Designing a nanobody against a Paraburkholderia DUF6966 protein

The target is a DUF6966 domain-containing protein from Paraburkholderia: MPSEIDALAQMLDQAEALLRSYGQVRCAEWLTKDARLIRSLDGYGLEHLLSAYGGMGSLNDVVLQRSNGGAGVLLDVCDKGLFDKLRSEIYDLARGLRTGKSK

The starting nanobody, numbered sequentially along its chain, is: QVQLVESGGGSVQAGGSLRLSCAASGNIRSFDQMGWFRQGPGKEREGVASIDPDSGSTYYTDSVKGRFTISQDNAKNTIYLQMNSLKPEDTAMYFCAGYKLLPEVTSSRVYKPYWGRGTQVTVSS

Every statement about binding here is inferred from predicted structures, and nothing was measured.

What happens if the starting nanobody, our first template, takes Gln33Glu, Asp54Gly, Tyr99Val and Pro103Arg? Predicted affinity falls sharply, and no reliable complex emerges. In the template, Gln33 and Tyr99 both rest on the target's Cys78 and Leu82, while Asp54 forms a salt bridge with its Lys85. Putting charge on that nonpolar patch, shrinking its cover and removing the bridge could each be costly.

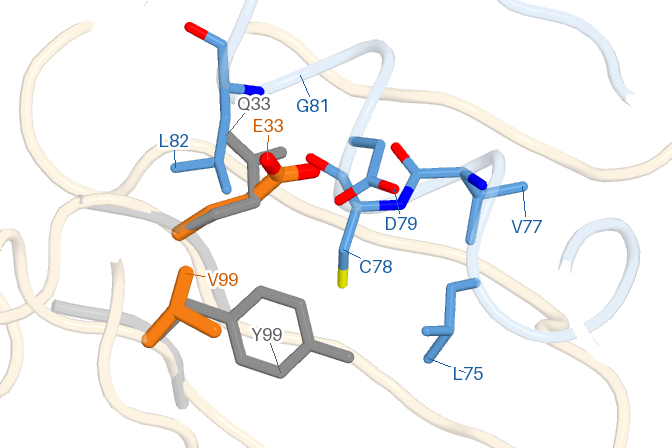
Gln33Glu and Tyr99Val beside the target's Cys78, Gly81 and Leu82, with old side chains gray, new ones orange and target residues blue. Only one of the repeated predictions is pictured each time, with dashes for its possible hydrogen bonds; only those that persist from model to model count as bonds in the text.

How about Tyr59Gln, Tyr99Trp, Leu102Asp and Pro103Tyr? These are expected to reduce affinity greatly, and the nanobody finds no convincing placement. Tyr59 in CDR2 lies over the target's Gly81 and hydrogen-bonds to its Asp84. Glycine leaves a flat spot that suits a ring, which glutamine may cover poorly, though the three CDR3 substitutions could matter as much.

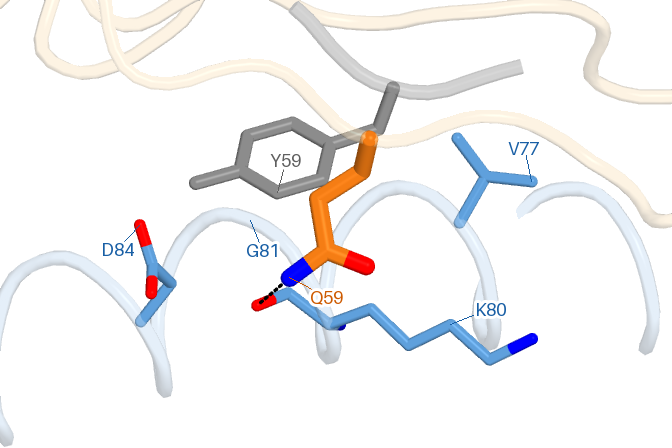
Tyr59Gln near the target's Val77, Lys80, Gly81 and Asp84.

What do Arg29Ser and Gln33Asn do in CDR1? Predicted affinity increases, and this design becomes the template. Neither residue at position 29 holds a steady contact. Asn33 stays against the target's Leu82 but gives up glutamine's contacts with Cys78 and Gly81. A shorter neutral amide may fit more easily, but the contacts alone do not explain the gain.

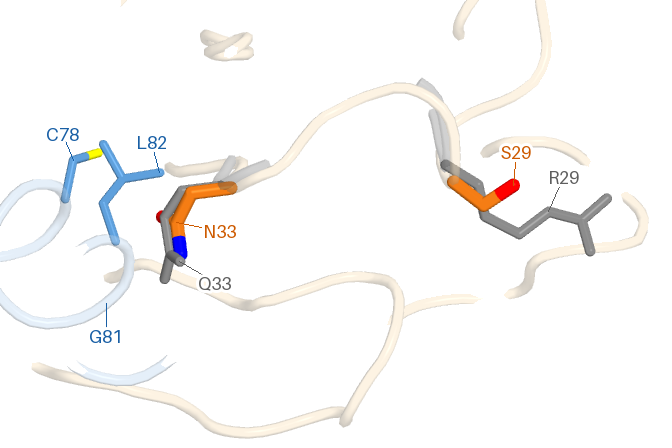
Gln33Asn and Arg29Ser, with the target's Cys78, Gly81 and Leu82.

Where do Asp32Ser, Asp52Leu, Asp54Glu and Val110Phe take us? Predicted affinity drops steeply, with no dependable binding arrangement. All three aspartates meet the target's Lys85, those at 52 and 54 through salt bridges, and only one acid now remains. Val110 nestles against the target's Gln14, Ala17 and Leu18, where phenylalanine may be too bulky.

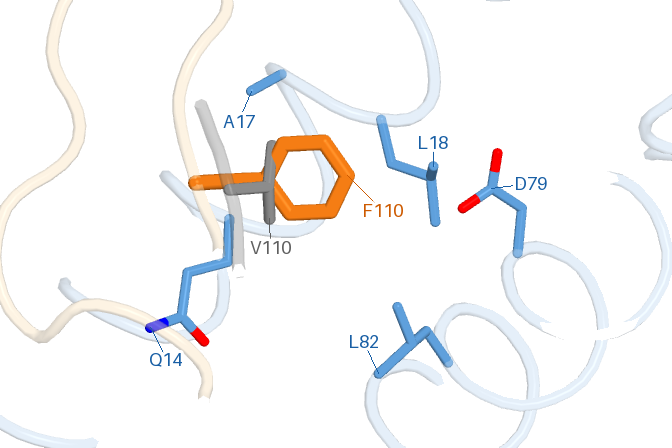
Val110Phe near the target's Gln14, Ala17 and Leu18.

What follows from Tyr59Phe and Tyr111Leu? The pair is expected to reduce affinity. Phe59 still lies on the target's Lys80, Gly81 and Asp84 but leaves Val77. In CDR3, Leu111 cannot make tyrosine's hydrogen bond to the target's Asp79, and trades Leu75 for Gln14. The nanobody shifts, and its framework residues Phe37, Arg45 and Gly47 let go of the target's Leu74, suggesting that one or both tyrosines help position it.

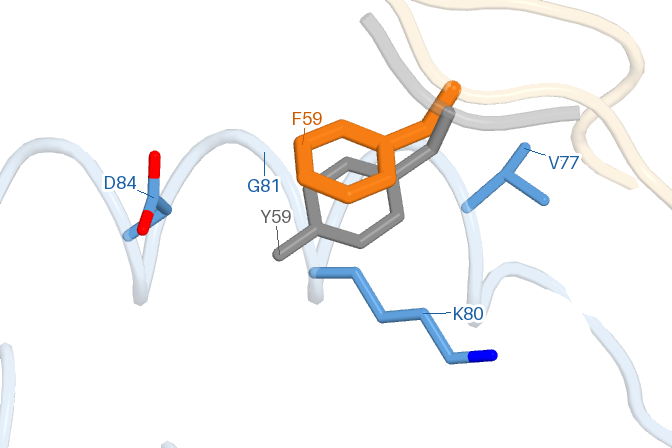
Tyr59Phe near the target's Val77, Lys80, Gly81 and Asp84.

What should we expect of Ser50Glu, Asp54His, Tyr99Pro and Leu101Ile? A large decrease in predicted affinity follows, and the complex cannot be placed with confidence. Ser50 in CDR2 hydrogen-bonds to the backbone of the target's Val77, a close approach that probably leaves little room for glutamate. Proline may distort CDR3, and isoleucine branches differently from Leu101, which fits against the target's Gln14, Leu82 and Leu86.

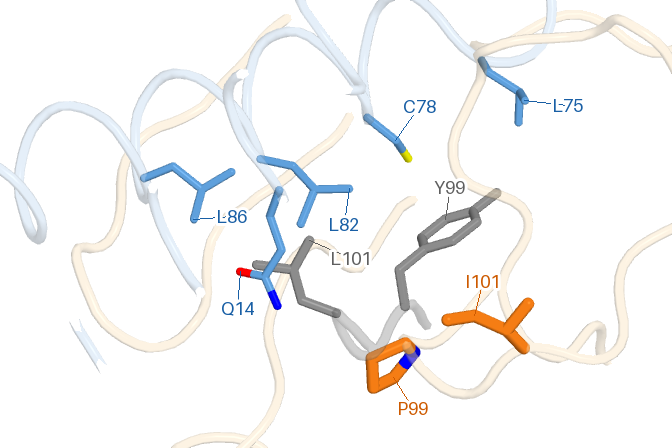
Leu101Ile and Tyr99Pro near the target's Leu75, Cys78, Leu82 and Leu86.

And Asp32Lys, Ser57Arg, Tyr99Asp and Pro103Thr? Affinity is expected to fall a long way, with no credible complex. Lysine brings positive charge to a position that touches the target's Lys85, and aspartate brings negative charge where Tyr99 covers its Leu75 and Cys78. Repulsion and the cost of burying a charge are both plausible causes.

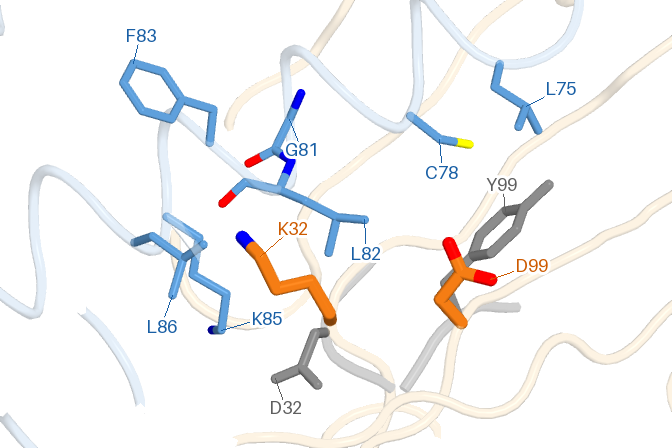
Tyr99Asp and Asp32Lys near the target's Leu75, Cys78 and Lys85.

How does a design with Asp52Ala, Tyr59Phe, Tyr99Ser and Leu101Phe fare? Its predicted affinity is far lower, and its placement is uncertain. Alanine cannot bridge to the target's Lys85, serine offers little cover for Cys78, and phenylalanine may crowd Leu82 and Leu86. The blame cannot be divided among the four.

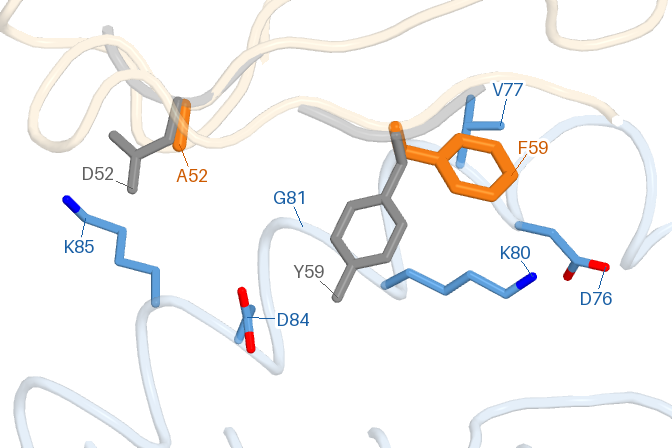
Tyr59Phe and Asp52Ala near the target's Gly81, Asp84 and Lys85.

What comes of Leu102His, Glu104Gln and Pro113Val, all in CDR3? They are expected to enhance affinity, and all three enter the template. His102 keeps the hydrogen bond to the target's Gln14, which uses the nanobody's backbone and so can survive a new side chain. Positions 104 and 113 make no lasting contact. Neighbors adjust, with Tyr99 moving from the target's Leu75 to Leu82 and Tyr111 settling against Asp79, so the benefit may come through loop shape.

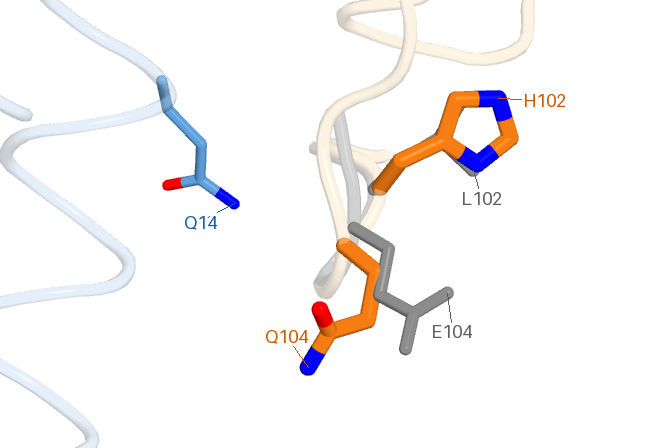
Leu102His and Glu104Gln, with the target's Gln14.

What about Ser57Thr, Tyr99Leu, Ser107Arg and Arg109Ser? Predicted affinity rises, making this the template. Leu99 keeps a nonpolar contact with the target's Cys78 while releasing Leu82, and Tyr111 gains the target's Leu75. Thr57 only grazes the target's Asp84, and positions 107 and 109 stay clear. Asp52 and Asp54 both lose their salt bridges to the target's Lys85, with Asp54 near its like-charged Glu89. Those bridges therefore seem dispensable here, perhaps because CDR3 packs better.

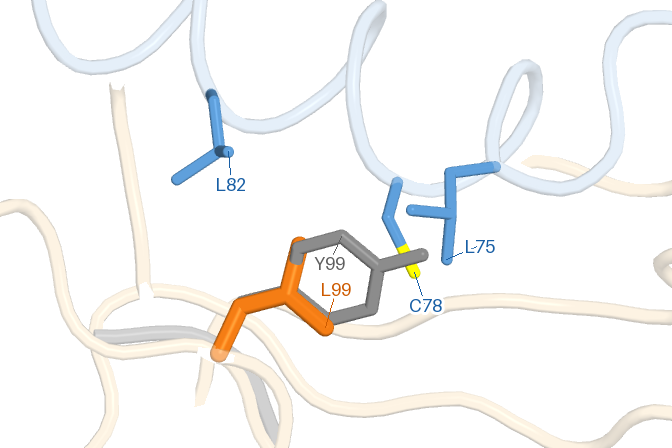
Tyr99Leu near the target's Leu75, Cys78 and Leu82.

What do Asp54Tyr, Thr57Lys, Pro103Gln and Tyr111Phe bring? They are expected to reduce affinity markedly. Tyr54 removes the like charge near the target's Glu89, and Lys57 gains a salt bridge to its Asp84. But Phe111, though packed as before, lacks the hydroxyl that bonds to the target's Asp79, and the framework's Phe37 and Arg45 lose the target's Leu74. Better charge pairing apparently cannot make up for such losses.

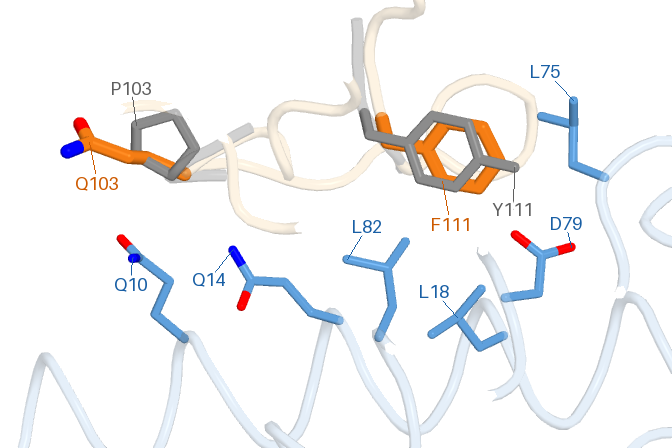
Tyr111Phe and Pro103Gln near the target's Gln14, Leu75, Asp79 and Leu82.

Suppose we make Leu101His and Tyr111Glu? Predicted affinity decreases greatly. The nanobody binds in a different orientation, with His101 off the target and Glu111 merely brushing its Val77. Both original side chains cover the target's Leu82, so polar replacements probably suit this surface poorly, and glutamate in tyrosine's place would also face the target's acidic Asp79.

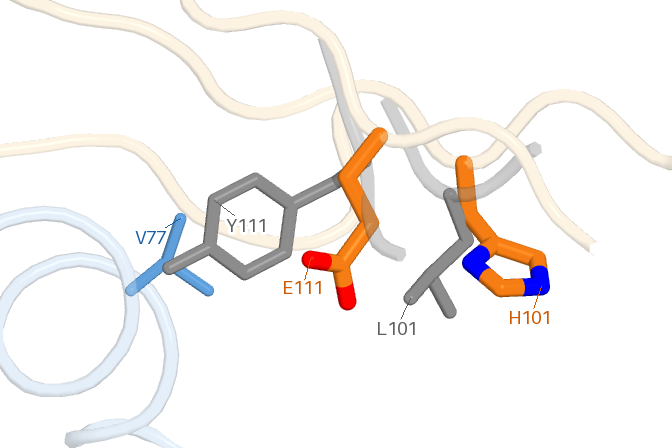
Tyr111Glu and Leu101His, with the target's Val77.

What is the effect of Asn33Glu, Pro103Arg and Val105Ser? Predicted affinity is much lower. In a rearranged complex, Glu33 leaves the target's Cys78 and Leu82 to hydrogen-bond with the backbone of Val73 and Leu74. Ser105 loses valine's hold on the target's Asp13 and Gln14. Glu33 and Arg103 have now failed together twice, so either could be responsible.

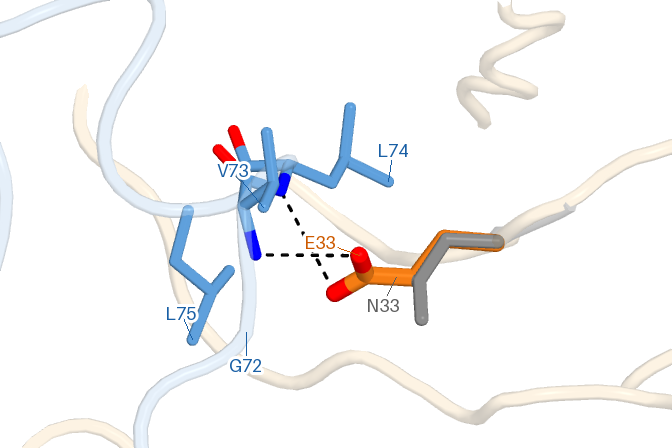
Asn33Glu near the target's Gly72, Val73 and Leu74.

How do Tyr59Lys, His102Leu and Tyr111Trp compare? A steep fall in affinity is predicted. Lys59 forms a salt bridge with the target's Asp84 but loses contact with Lys80, and Leu102 lacks the backbone bond to its Gln14. Trp111 still hydrogen-bonds to the target's Asp79, so that bond alone is evidently not enough.

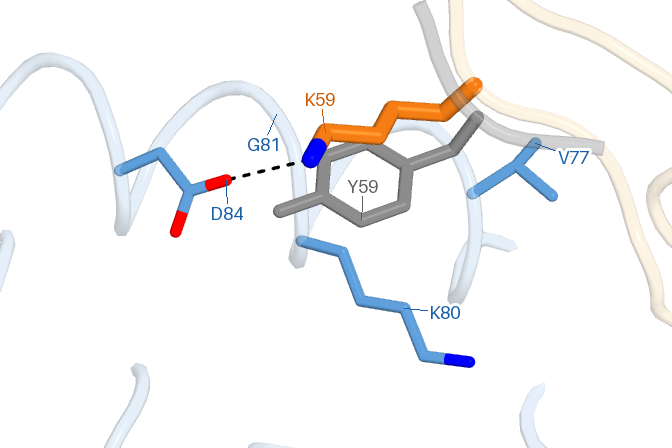
Tyr59Lys near the target's Val77, Lys80, Gly81 and Asp84.

What happens with Met34Phe, Pro103His and Tyr111His? This set is expected to reduce affinity severely. His111 keeps the hydrogen bond to the target's Asp79 but no longer covers Leu75 or Leu82, suggesting that tyrosine's packing matters too. Phe34 and His103 lose their predecessors' faint contacts, and the nanobody slides, taking Phe37 off the target's Cys78.

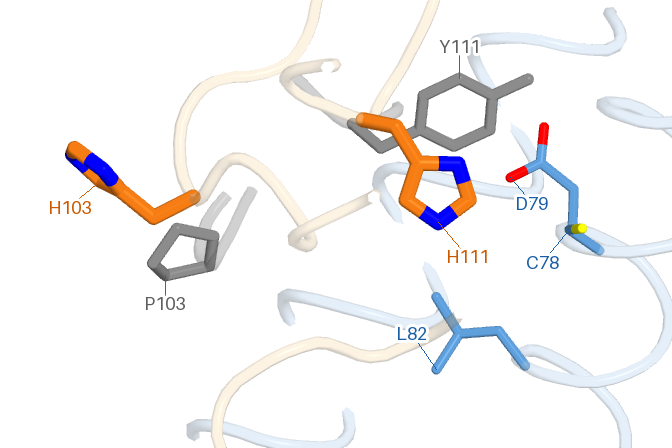
Tyr111His and Pro103His near the target's Cys78, Asp79 and Leu82.

Where do Asp32Glu, Asp54Glu and Val113Tyr leave us? Predicted affinity drops heavily, and no trustworthy complex forms. The acids keep their charge but reach farther, which might disturb position 32 against the target's Lys85 or push position 54 toward its Glu89. Tyrosine may also be too large where Val113 just skims the target's Leu75.

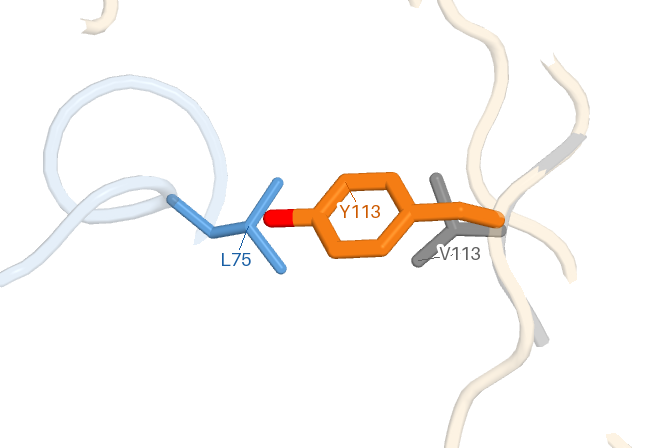
Val113Tyr near the target's Leu75.

The best design overall therefore carries Arg29Ser, Gln33Asn, Ser57Thr, Tyr99Leu, Leu102His, Glu104Gln, Ser107Arg, Arg109Ser and Pro113Val. Its interface is confidently modelled, and its predicted affinity is far above that of the starting nanobody.

Its sequence is: QVQLVESGGGSVQAGGSLRLSCAASGNISSFDNMGWFRQGPGKEREGVASIDPDSGTTYYTDSVKGRFTISQDNAKNTIYLQMNSLKPEDTAMYFCAGLKLHPQVTRSSVYKVYWGRGTQVTVSS

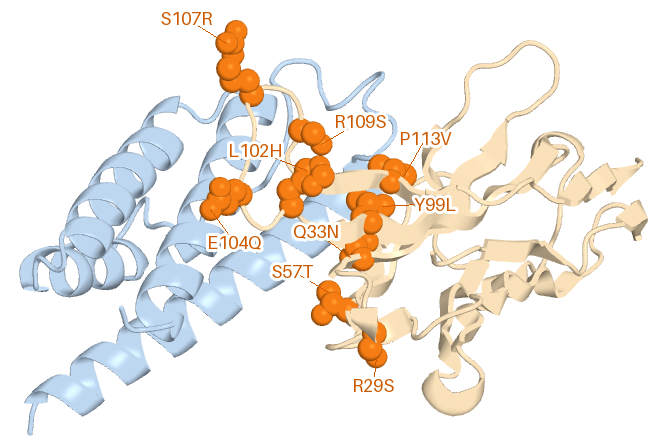
The final complex, with the target pale blue, the nanobody pale orange and the substituted side chains as orange spheres.

So what does this target want? The predictions favor close, largely nonpolar cover of its Leu74, Leu75, Cys78, Leu82 and Leu86, supplied by the nanobody's Phe37, Leu99, Leu101 and Tyr111, with Arg45 and Trp115 also resting on Leu74. They favor tyrosine at 59 and 111, where a ring packs while a hydroxyl bonds to the target's Asp84 or Asp79. Small neutral residues suit positions 33 and 50, and Asp32 sits against the target's Lys85. Valines at 105 and 110 and the backbone of 102 hold the helix around the target's Gln14.

The predictions disfavor charge at 33, 50, 99 or 111, extra bulk at 101 or 110, replacing Pro103, and gaining salt bridges at the expense of packing. Because every design combines substitutions, these preferences are patterns across designs, and none is established for a single residue.